# Designing a nanobody against a DUF6946 family protein

The site on this target, a DUF6946 family protein from an unclassified Bradyrhizobium, posed a problem of mixed chemistry. Its largely helical surface set aromatic and aliphatic side chains beside acidic and basic ones, so a binder had to cover the hydrophobic groups without stranding charges away from water or a polar partner.

Target sequence: MEGKVNESFGPTIREWYVDPSPGKQQRLAFLCDLVGVQCPPPGDAHYQLFHRTASAVIEAERFKTDDAAMVVHSFSPENKWLDAYAAFLNLFGLAARPGQLVSTELPDGRPLHFGWAEGDPQFLSA

Starting nanobody (VHH): QVQLQESGGGLVQPGGSLRLSCAASGRTFGLLGMSWFRQAPGKEREFVATALKYSGKTFYADSVQGRFTVSRDNAKNTVYLQMNSLKPEDTAVYYCAILLFGISGDFYSYWGQGTQVTVSS

The two are predicted to dock like this:
Amino acid sequence: MEGKVNESFGPTIREWYVDPSPGKQQRLAFLCDLVGVQCPPPGDAHYQLFHRTASAVIEAERFKTDDAAMVVHSFSPENKWLDAYAAFLNLFGLAARPGQLVSTELPDGRPLHFGWAEGDPQFLSA
Amino acid sequence: QVQLQESGGGLVQPGGSLRLSCAASGRTFGLLGMSWFRQAPGKEREFVATALKYSGKTFYADSVQGRFTVSRDNAKNTVYLQMNSLKPEDTAVYYCAILLFGISGDFYSYWGQGTQVTVSS
């Protein structure tokens, strides 16, 4: 079997935020502030999703785009990590809609879009 | 490269006030944290204050709570420290520190050269 390991979202906050150094505490506070969620976030939220969202915001700032977007590309037939993604979106008051973007507003007023894109042969045929 | 320009230090009598500023310039995309630290002679560098970028929520060391006020101007990438009711114990070199979040997910810290604050009778 040639399997593609679906990208996990890494540790949960509960797993990652153990005995946090002052630096780790500051980094989490700054990330939560950047994306507009409570700090500390729920322990079952996944740390990498905060990272991906922060990266999208920073990219929008760097290139001065109007919008920021975080899209998960899933190649798993079972959408293995969809529940973790959906739980993360709940922090923004959003419900996940696979195949559709859902949107919120960042603290600075910039639109932030989330998407779950299933693995699609289209990118192989492009 | 990031450049930090601190200013506002000096000599002041006890009970006096000073206002520090620190402006960040250069490659500042991803600028998240702007904080003040200080180091007295023979002591370790200690945290003083920080302000969060978007909410504006502030955090202070216990020793300065109620006397110091941190603020930031995000358009200018500048952080300020208003120091009131200064005491001899506040004598130190004050450092601006910034935290950048890179696209790769790494954090990068940069420190200013420091500005001397001396509180003396």

All structures and binding effects here were computed, and only experiments could confirm them. Numbering runs sequentially along each chain and follows no antibody scheme. Residues belong to the binder unless labelled as the target's. At each step, a script changed the parent sequence, meaning the best design up to that point.

## 1. G33S, F101L and F107N

In CDR1, G33 only grazed target F30. In CDR3, F101 lay against target L31, H51 and A54, and F107 against target R27 and L31. The predicted verdict on G33S, F101L and F107N together was roughly unchanged binding, so the parent sequence stayed.

The binder shifted, with S33 meeting target F30 and L101 meeting target F30, L31, H51 and I58, while N107 found no lasting partner. New contacts with target Q26 and A29 may have offset lost polar bonds to target D33 and E61.

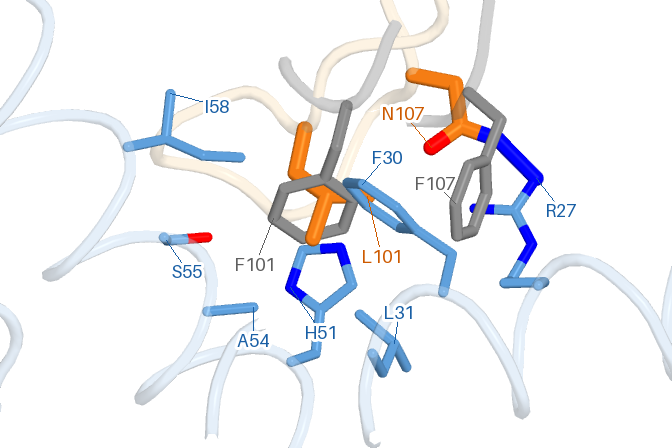
F101L and F107N are shown with target R27, F30, L31, H51 and I58, with old side chains gray, new ones orange and target residues blue. Only one of the repeated predictions is pictured each time, with dashes for its possible hydrogen bonds; the text counts only contacts that most of the models share.

## 2. F101Q

F101Q replaced the ring resting on target L31, H51 and A54 with an amide. Once it was made, the modelled interaction was undermined, and the change was dropped.

No reliable binding geometry emerged. A polar amide probably suited this largely hydrophobic patch poorly.

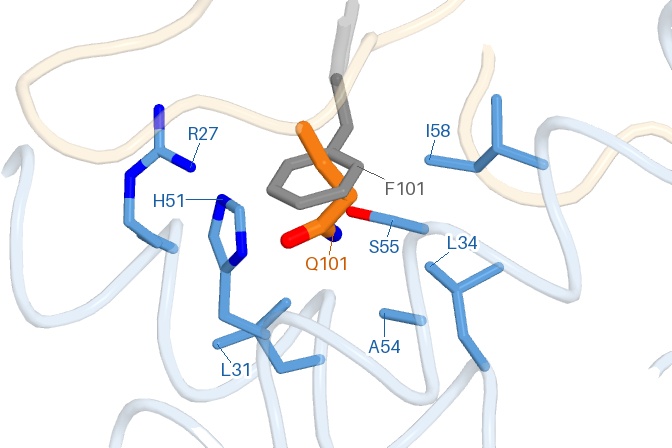
F101Q is shown among target L31, H51, A54 and I58.

## 3. S55E

S55 in CDR2 formed hydrogen bonds, including a backbone one, with target D33. S55E tended to leave predicted binding alone and was not kept.

E55 retained the backbone bond but put a negative charge beside target D33, and Y54 lost its hydrogen bond to target E61. New contacts may have compensated, as F29 and G30 engaged target E61 and T50 reached target F30.

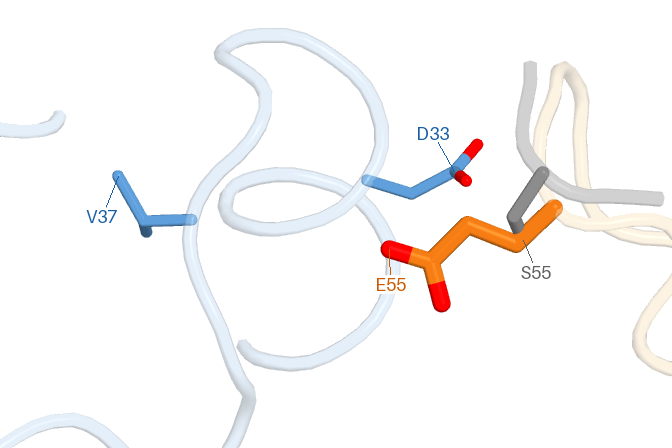
S55E is shown beside target D33 and V37.

## 4. G105D

G105 in CDR3 made only glancing contact with target H51. Edited by G105D, the binder was predicted to bind more strongly, and it became the parent sequence.

D105 made a backbone hydrogen bond to target R27. Aspartate may also have restrained a loop that glycine left flexible.

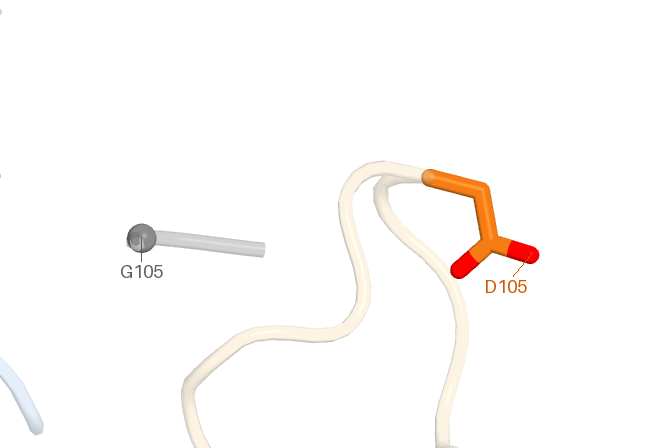
G105D is shown with the old binder laid onto the new pose and no target residue near enough to draw.

## 5. L52F, S55T and F101M

L52 in CDR2 touched target F30 and D33, S55 bonded to target D33, and F101 now covered target L31, H51, A54, S55 and I58. The computed verdict on L52F, S55T and F101M was improved binding, and all three were carried forward.

F52 extended its reach to target A29. T55 kept serine's hydrogen bonds and added packing against target D33 and P107, while M101 held the old patch except for target L31. Elsewhere, F29 and the G30 backbone engaged target E61, T50 met target F30, and L32 left target L34. Fuller packing around CDR2 was a plausible cause, but no single change could be credited.

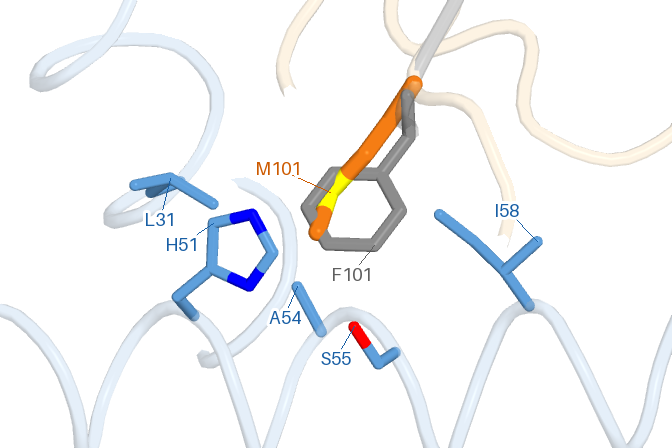
F101M is shown among target L31, H51, A54, S55 and I58.

## 6. L31D

The binder's L31, in CDR1, had no stable contact with the target. Once L31D was made, the predicted interaction weakened, and the parent sequence stood.

D31 found no partner either, but neighbouring F29 and G30 lost hold of target E61. The change may have disturbed CDR1, at a cost that new contacts from Y54 and D105 did not repay.

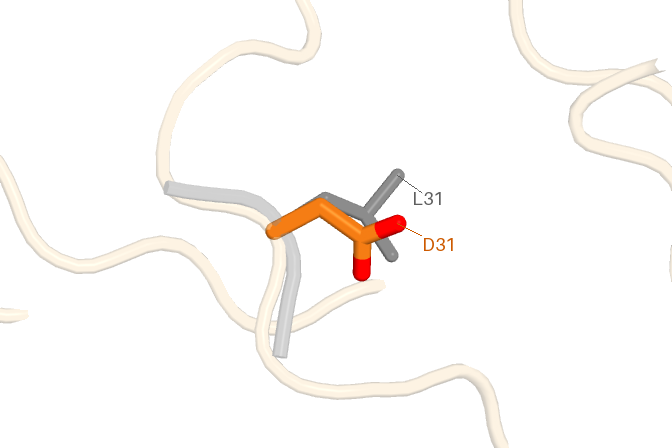
L31D is shown with no target residue close enough to draw.

## 7. T50L

Consider T50L, at a CDR2 position that leaned on target F30. It tended to leave computed binding where it was, and was not adopted at this step.

L50 lay against the same ring. Any benefit from its more hydrophobic side chain may have been cancelled as K53 lost its backbone bond to target D33 and M101 withdrew from target S55.

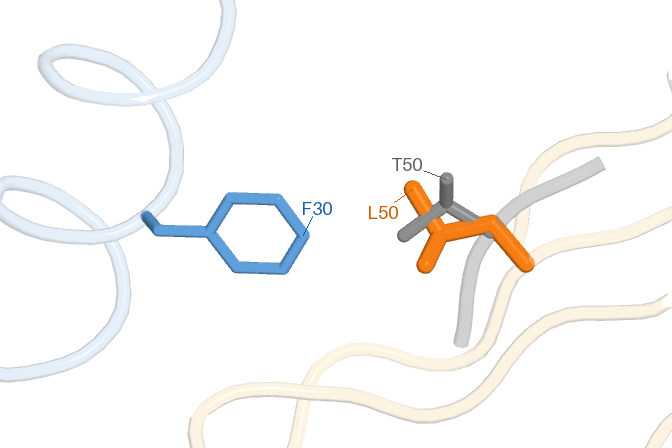
T50L is shown against target F30.

## 8. L99V

L99 in CDR3 spanned target Q26, R27 and F30. With L99V, the binder was expected to bind far less strongly, and the variant was set aside.

The shorter valine no longer reached target R27. F29 and G30 released target E61, K53 lost its backbone bond to target D33, and the binder's R27 approached the like charge of target R62. These scattered effects suggested that, in this parent sequence, the change altered how the binder sat.

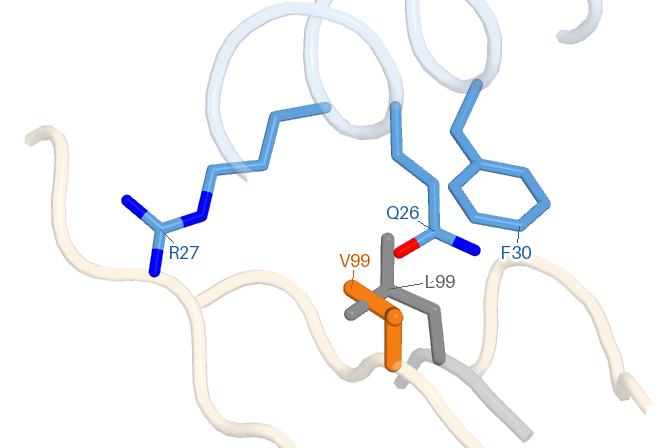
L99V is shown with target Q26, R27 and F30.

## 9. L31D, L99V and Y108F

L99 touched target Q26, R27 and F30, whereas neither L31 nor CDR3's Y108 had a persistent partner. The predicted verdict on L31D, L99V and Y108F was reduced binding, leaving the parent sequence in place.

V99 touched only target F30, and D31 and F108 remained unengaged. F29 and G30 again parted from target E61, and K53 lost its backbone bond to target D33, losses that may have contributed.

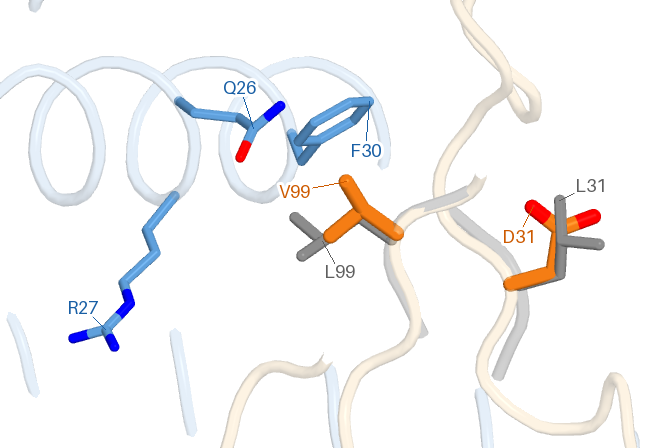
L99V and L31D are shown with target Q26, R27 and F30.

## 10. T55M

T55 hydrogen-bonded to target D33 and nestled against it and target P107. Once T55M was made, the modelled interaction was severely undermined, so threonine stayed.

M55 kept the backbone bond and packing and even reached target G36, but the other hydrogen bond to target D33 vanished, as did the bond from G30 to target E61. A small hydroxyl side chain apparently served better here than added bulk.

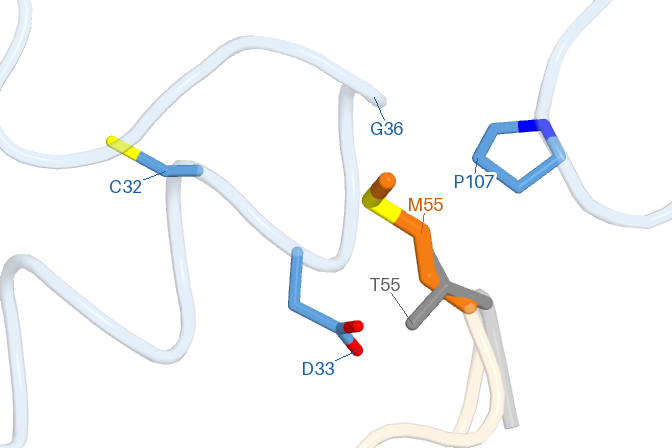
T55M is shown with target C32, D33, G36 and P107.

## 11. D106Y

D106 in CDR3 merely brushed target H51. D106Y tended to worsen predicted binding and was discarded.

Y106 made no consistent contact, and the contacts did not explain the decline.

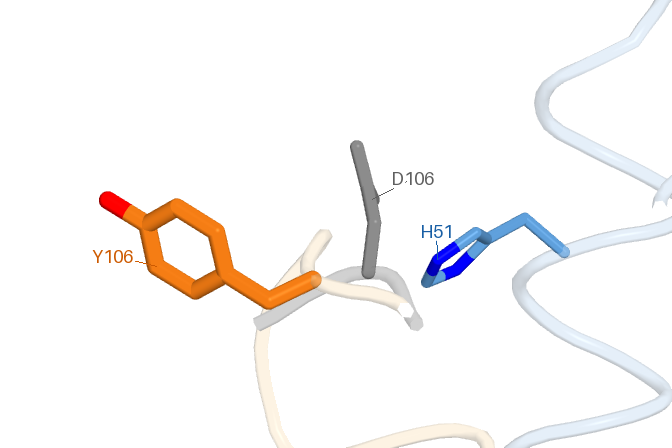
D106Y is shown near target H51.

## 12. F29S, F52L and M101F

F29 in CDR1 lay on target E61 and R62, F52 on target A29, F30 and D33, and M101 on target H51, A54, S55 and I58. Given F29S and the reversions F52L and M101F, the binder was predicted to bind much less strongly, and none was kept.

S29 scarcely reached target R62, G30 lost its bond to target E61, and L52 gave up target A29, while F101 matched methionine's contacts. Lost aromatic packing at positions 29 and 52 was a likely cause, though the changes were not separated.

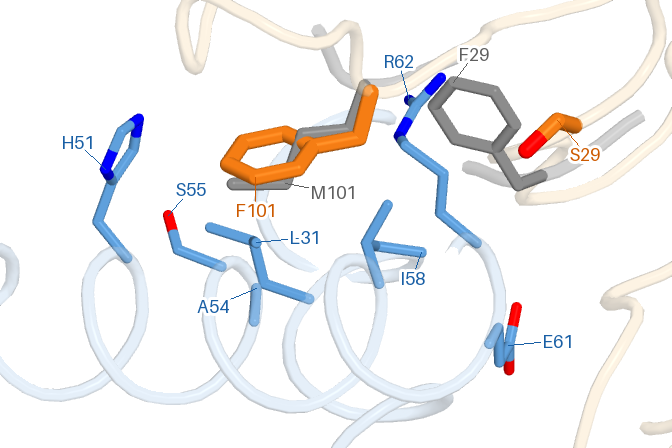
M101F and F29S are shown with target H51, A54, S55, I58, E61 and R62.

## 13. L31D, T50L, L99V and S109Q

T50 touched target F30, and L99 touched target Q26, R27 and F30, while L31 and CDR3's S109 had no regular partner. The computed verdict on L31D, T50L, L99V and S109Q was improved binding, and all four entered the parent sequence.

L50, V99 and now F107 gathered on target F30. Q109 skimmed target Q26, D31 stayed unengaged, and K53 lost its backbone bond to target D33. Unlike in steps 6, 8 and 9, F29 and G30 held on to target E61. The larger L50 may have made up for the smaller V99, but S109Q was never tried alone, so the gain could be assigned only to the combination.

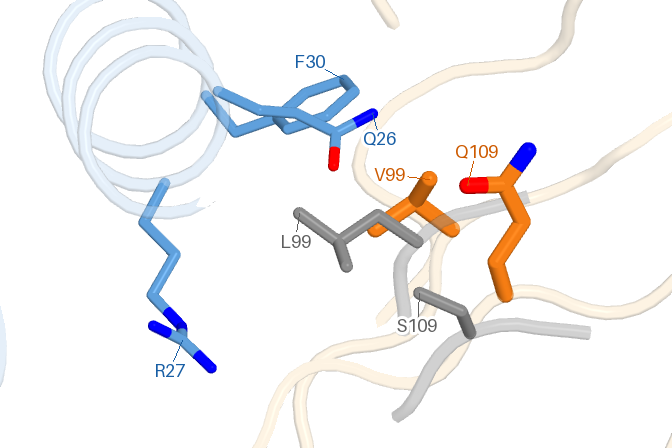
L99V and S109Q are shown with target Q26, R27 and F30.

## 14. F29R, G33T and F107E

F29 rested on target E61 and R62, G33 grazed target F30, and F107 covered target R27, F30 and L31. Once F29R, G33T and F107E were made, the predicted interaction was greatly weakened, and the set was rejected.

The variant could not be placed with confidence. Exchanging aromatic rings for charges may have removed useful packing, and threonine may have crowded the space that glycine left open.

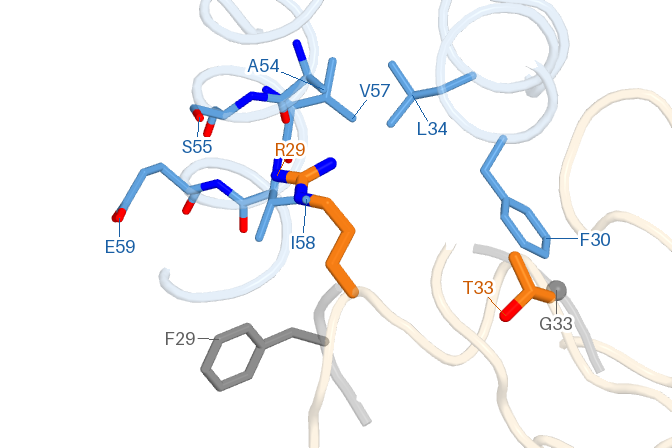
F29R and G33T are shown with the variant laid onto the earlier design's pose, near target F30, L34, I58 and E59.

## 15. L32W

Consider L32W, at a CDR1 position that pressed on target F30. It tended to worsen computed binding sharply, so leucine remained.

The complex had no dependable arrangement. Tryptophan was probably too large for the space around target F30.

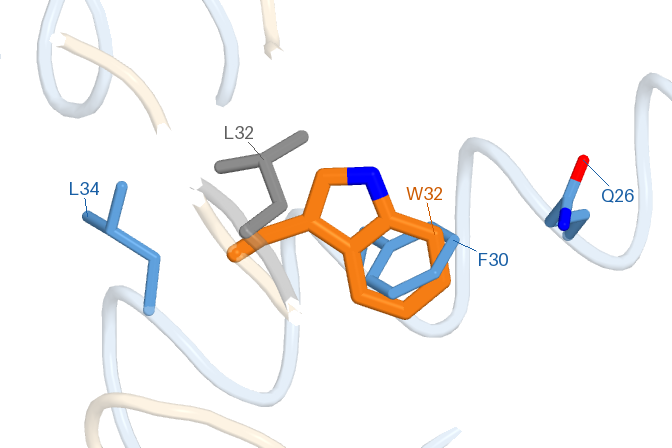
L32W is shown with the variant laid onto the earlier design's pose, near target Q26, F30 and L34.

## 16. L32I, Y54V and D105E

L32 touched target F30, and D105 now touched target H51. Y54 in CDR2 lay among target D33, L34, V57, P107 and D108, with hydrogen bonds to target D33 and E61. Edited by L32I, Y54V and D105E, the binder was expected to bind far less strongly, and the parent sequence was retained.

Its position on the target was uncertain. Valine could hardly have matched tyrosine's reach, although either accompanying change might also have mattered.

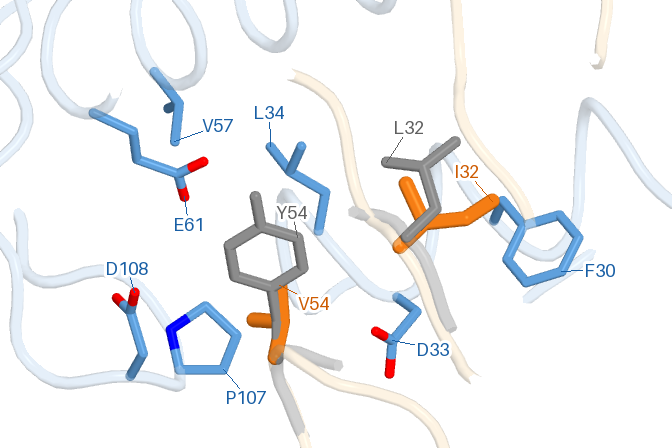
Y54V and L32I are shown with the variant laid onto the earlier design's pose, near target F30, D33, L34, V57, E61, P107 and D108.

## 17. Y54R

Y54R replaced the ring that bridged the target's helical residues and its P107 and D108 loop. The predicted verdict was greatly reduced binding, and tyrosine stayed.

No trustworthy pose was obtained. Despite the acidic target residues nearby, a flexible positive side chain apparently could not replace tyrosine's flat ring and hydroxyl.

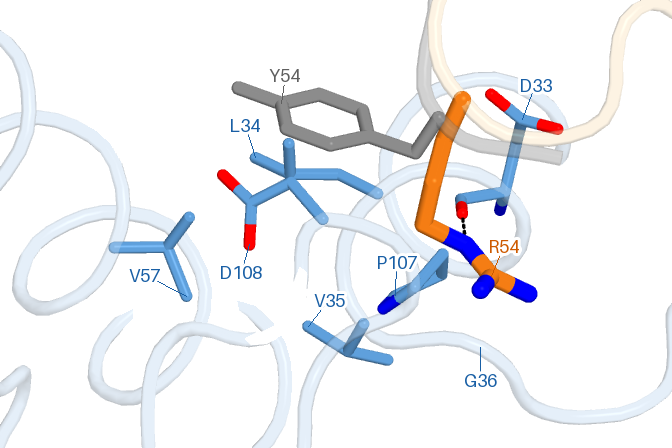
Y54R is shown with target D33, L34, V57, P107 and D108.

## The final design and what the predictions favored

The best design overall came from step 13: QVQLQESGGGLVQPGGSLRLSCAASGRTFGDLGMSWFRQAPGKEREFVALAFKYTGKTFYADSVQGRFTVSRDNAKNTVYLQMNSLKPEDTAVYYCAIVLMGISDDFYQYWGQGTQVTVSS

It carried L31D, T50L, L52F, S55T, L99V, F101M, G105D and S109Q. Its predicted binding was far better than the starting nanobody's, with moderate confidence in the modelled interface.

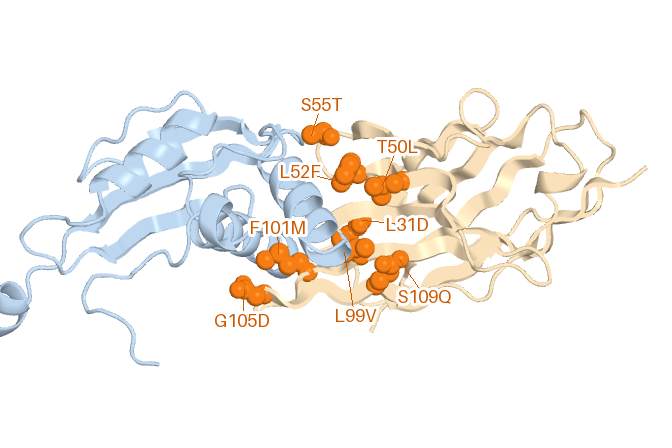
The final complex is shown with the target pale blue, the binder pale orange and side chains that differ from the start as orange spheres.

The predictions favored a hydrophobic cluster around target F30, built from L32, L50, F52, V99 and F107. Its members were best judged together, since V99 was unfavorable alone yet belonged to the best combination. Position 101 suited a nonpolar side chain such as methionine against target H51, A54 and I58, and aspartate was preferred to glycine at 105 and to tyrosine at 106.

At the acidic part of the site, the predictions favored tyrosine at 54 and a small hydroxyl side chain at 55, both bonded to target D33. Target E61 was met by a salt bridge from K53, hydrogen bonds from Y54 and the G30 backbone, and the ring of F29. The predictions argued against great bulk at 32, arginine at 54, methionine at 55, glutamine at 101, and combinations that stripped the aromatic ring from 29 or 54.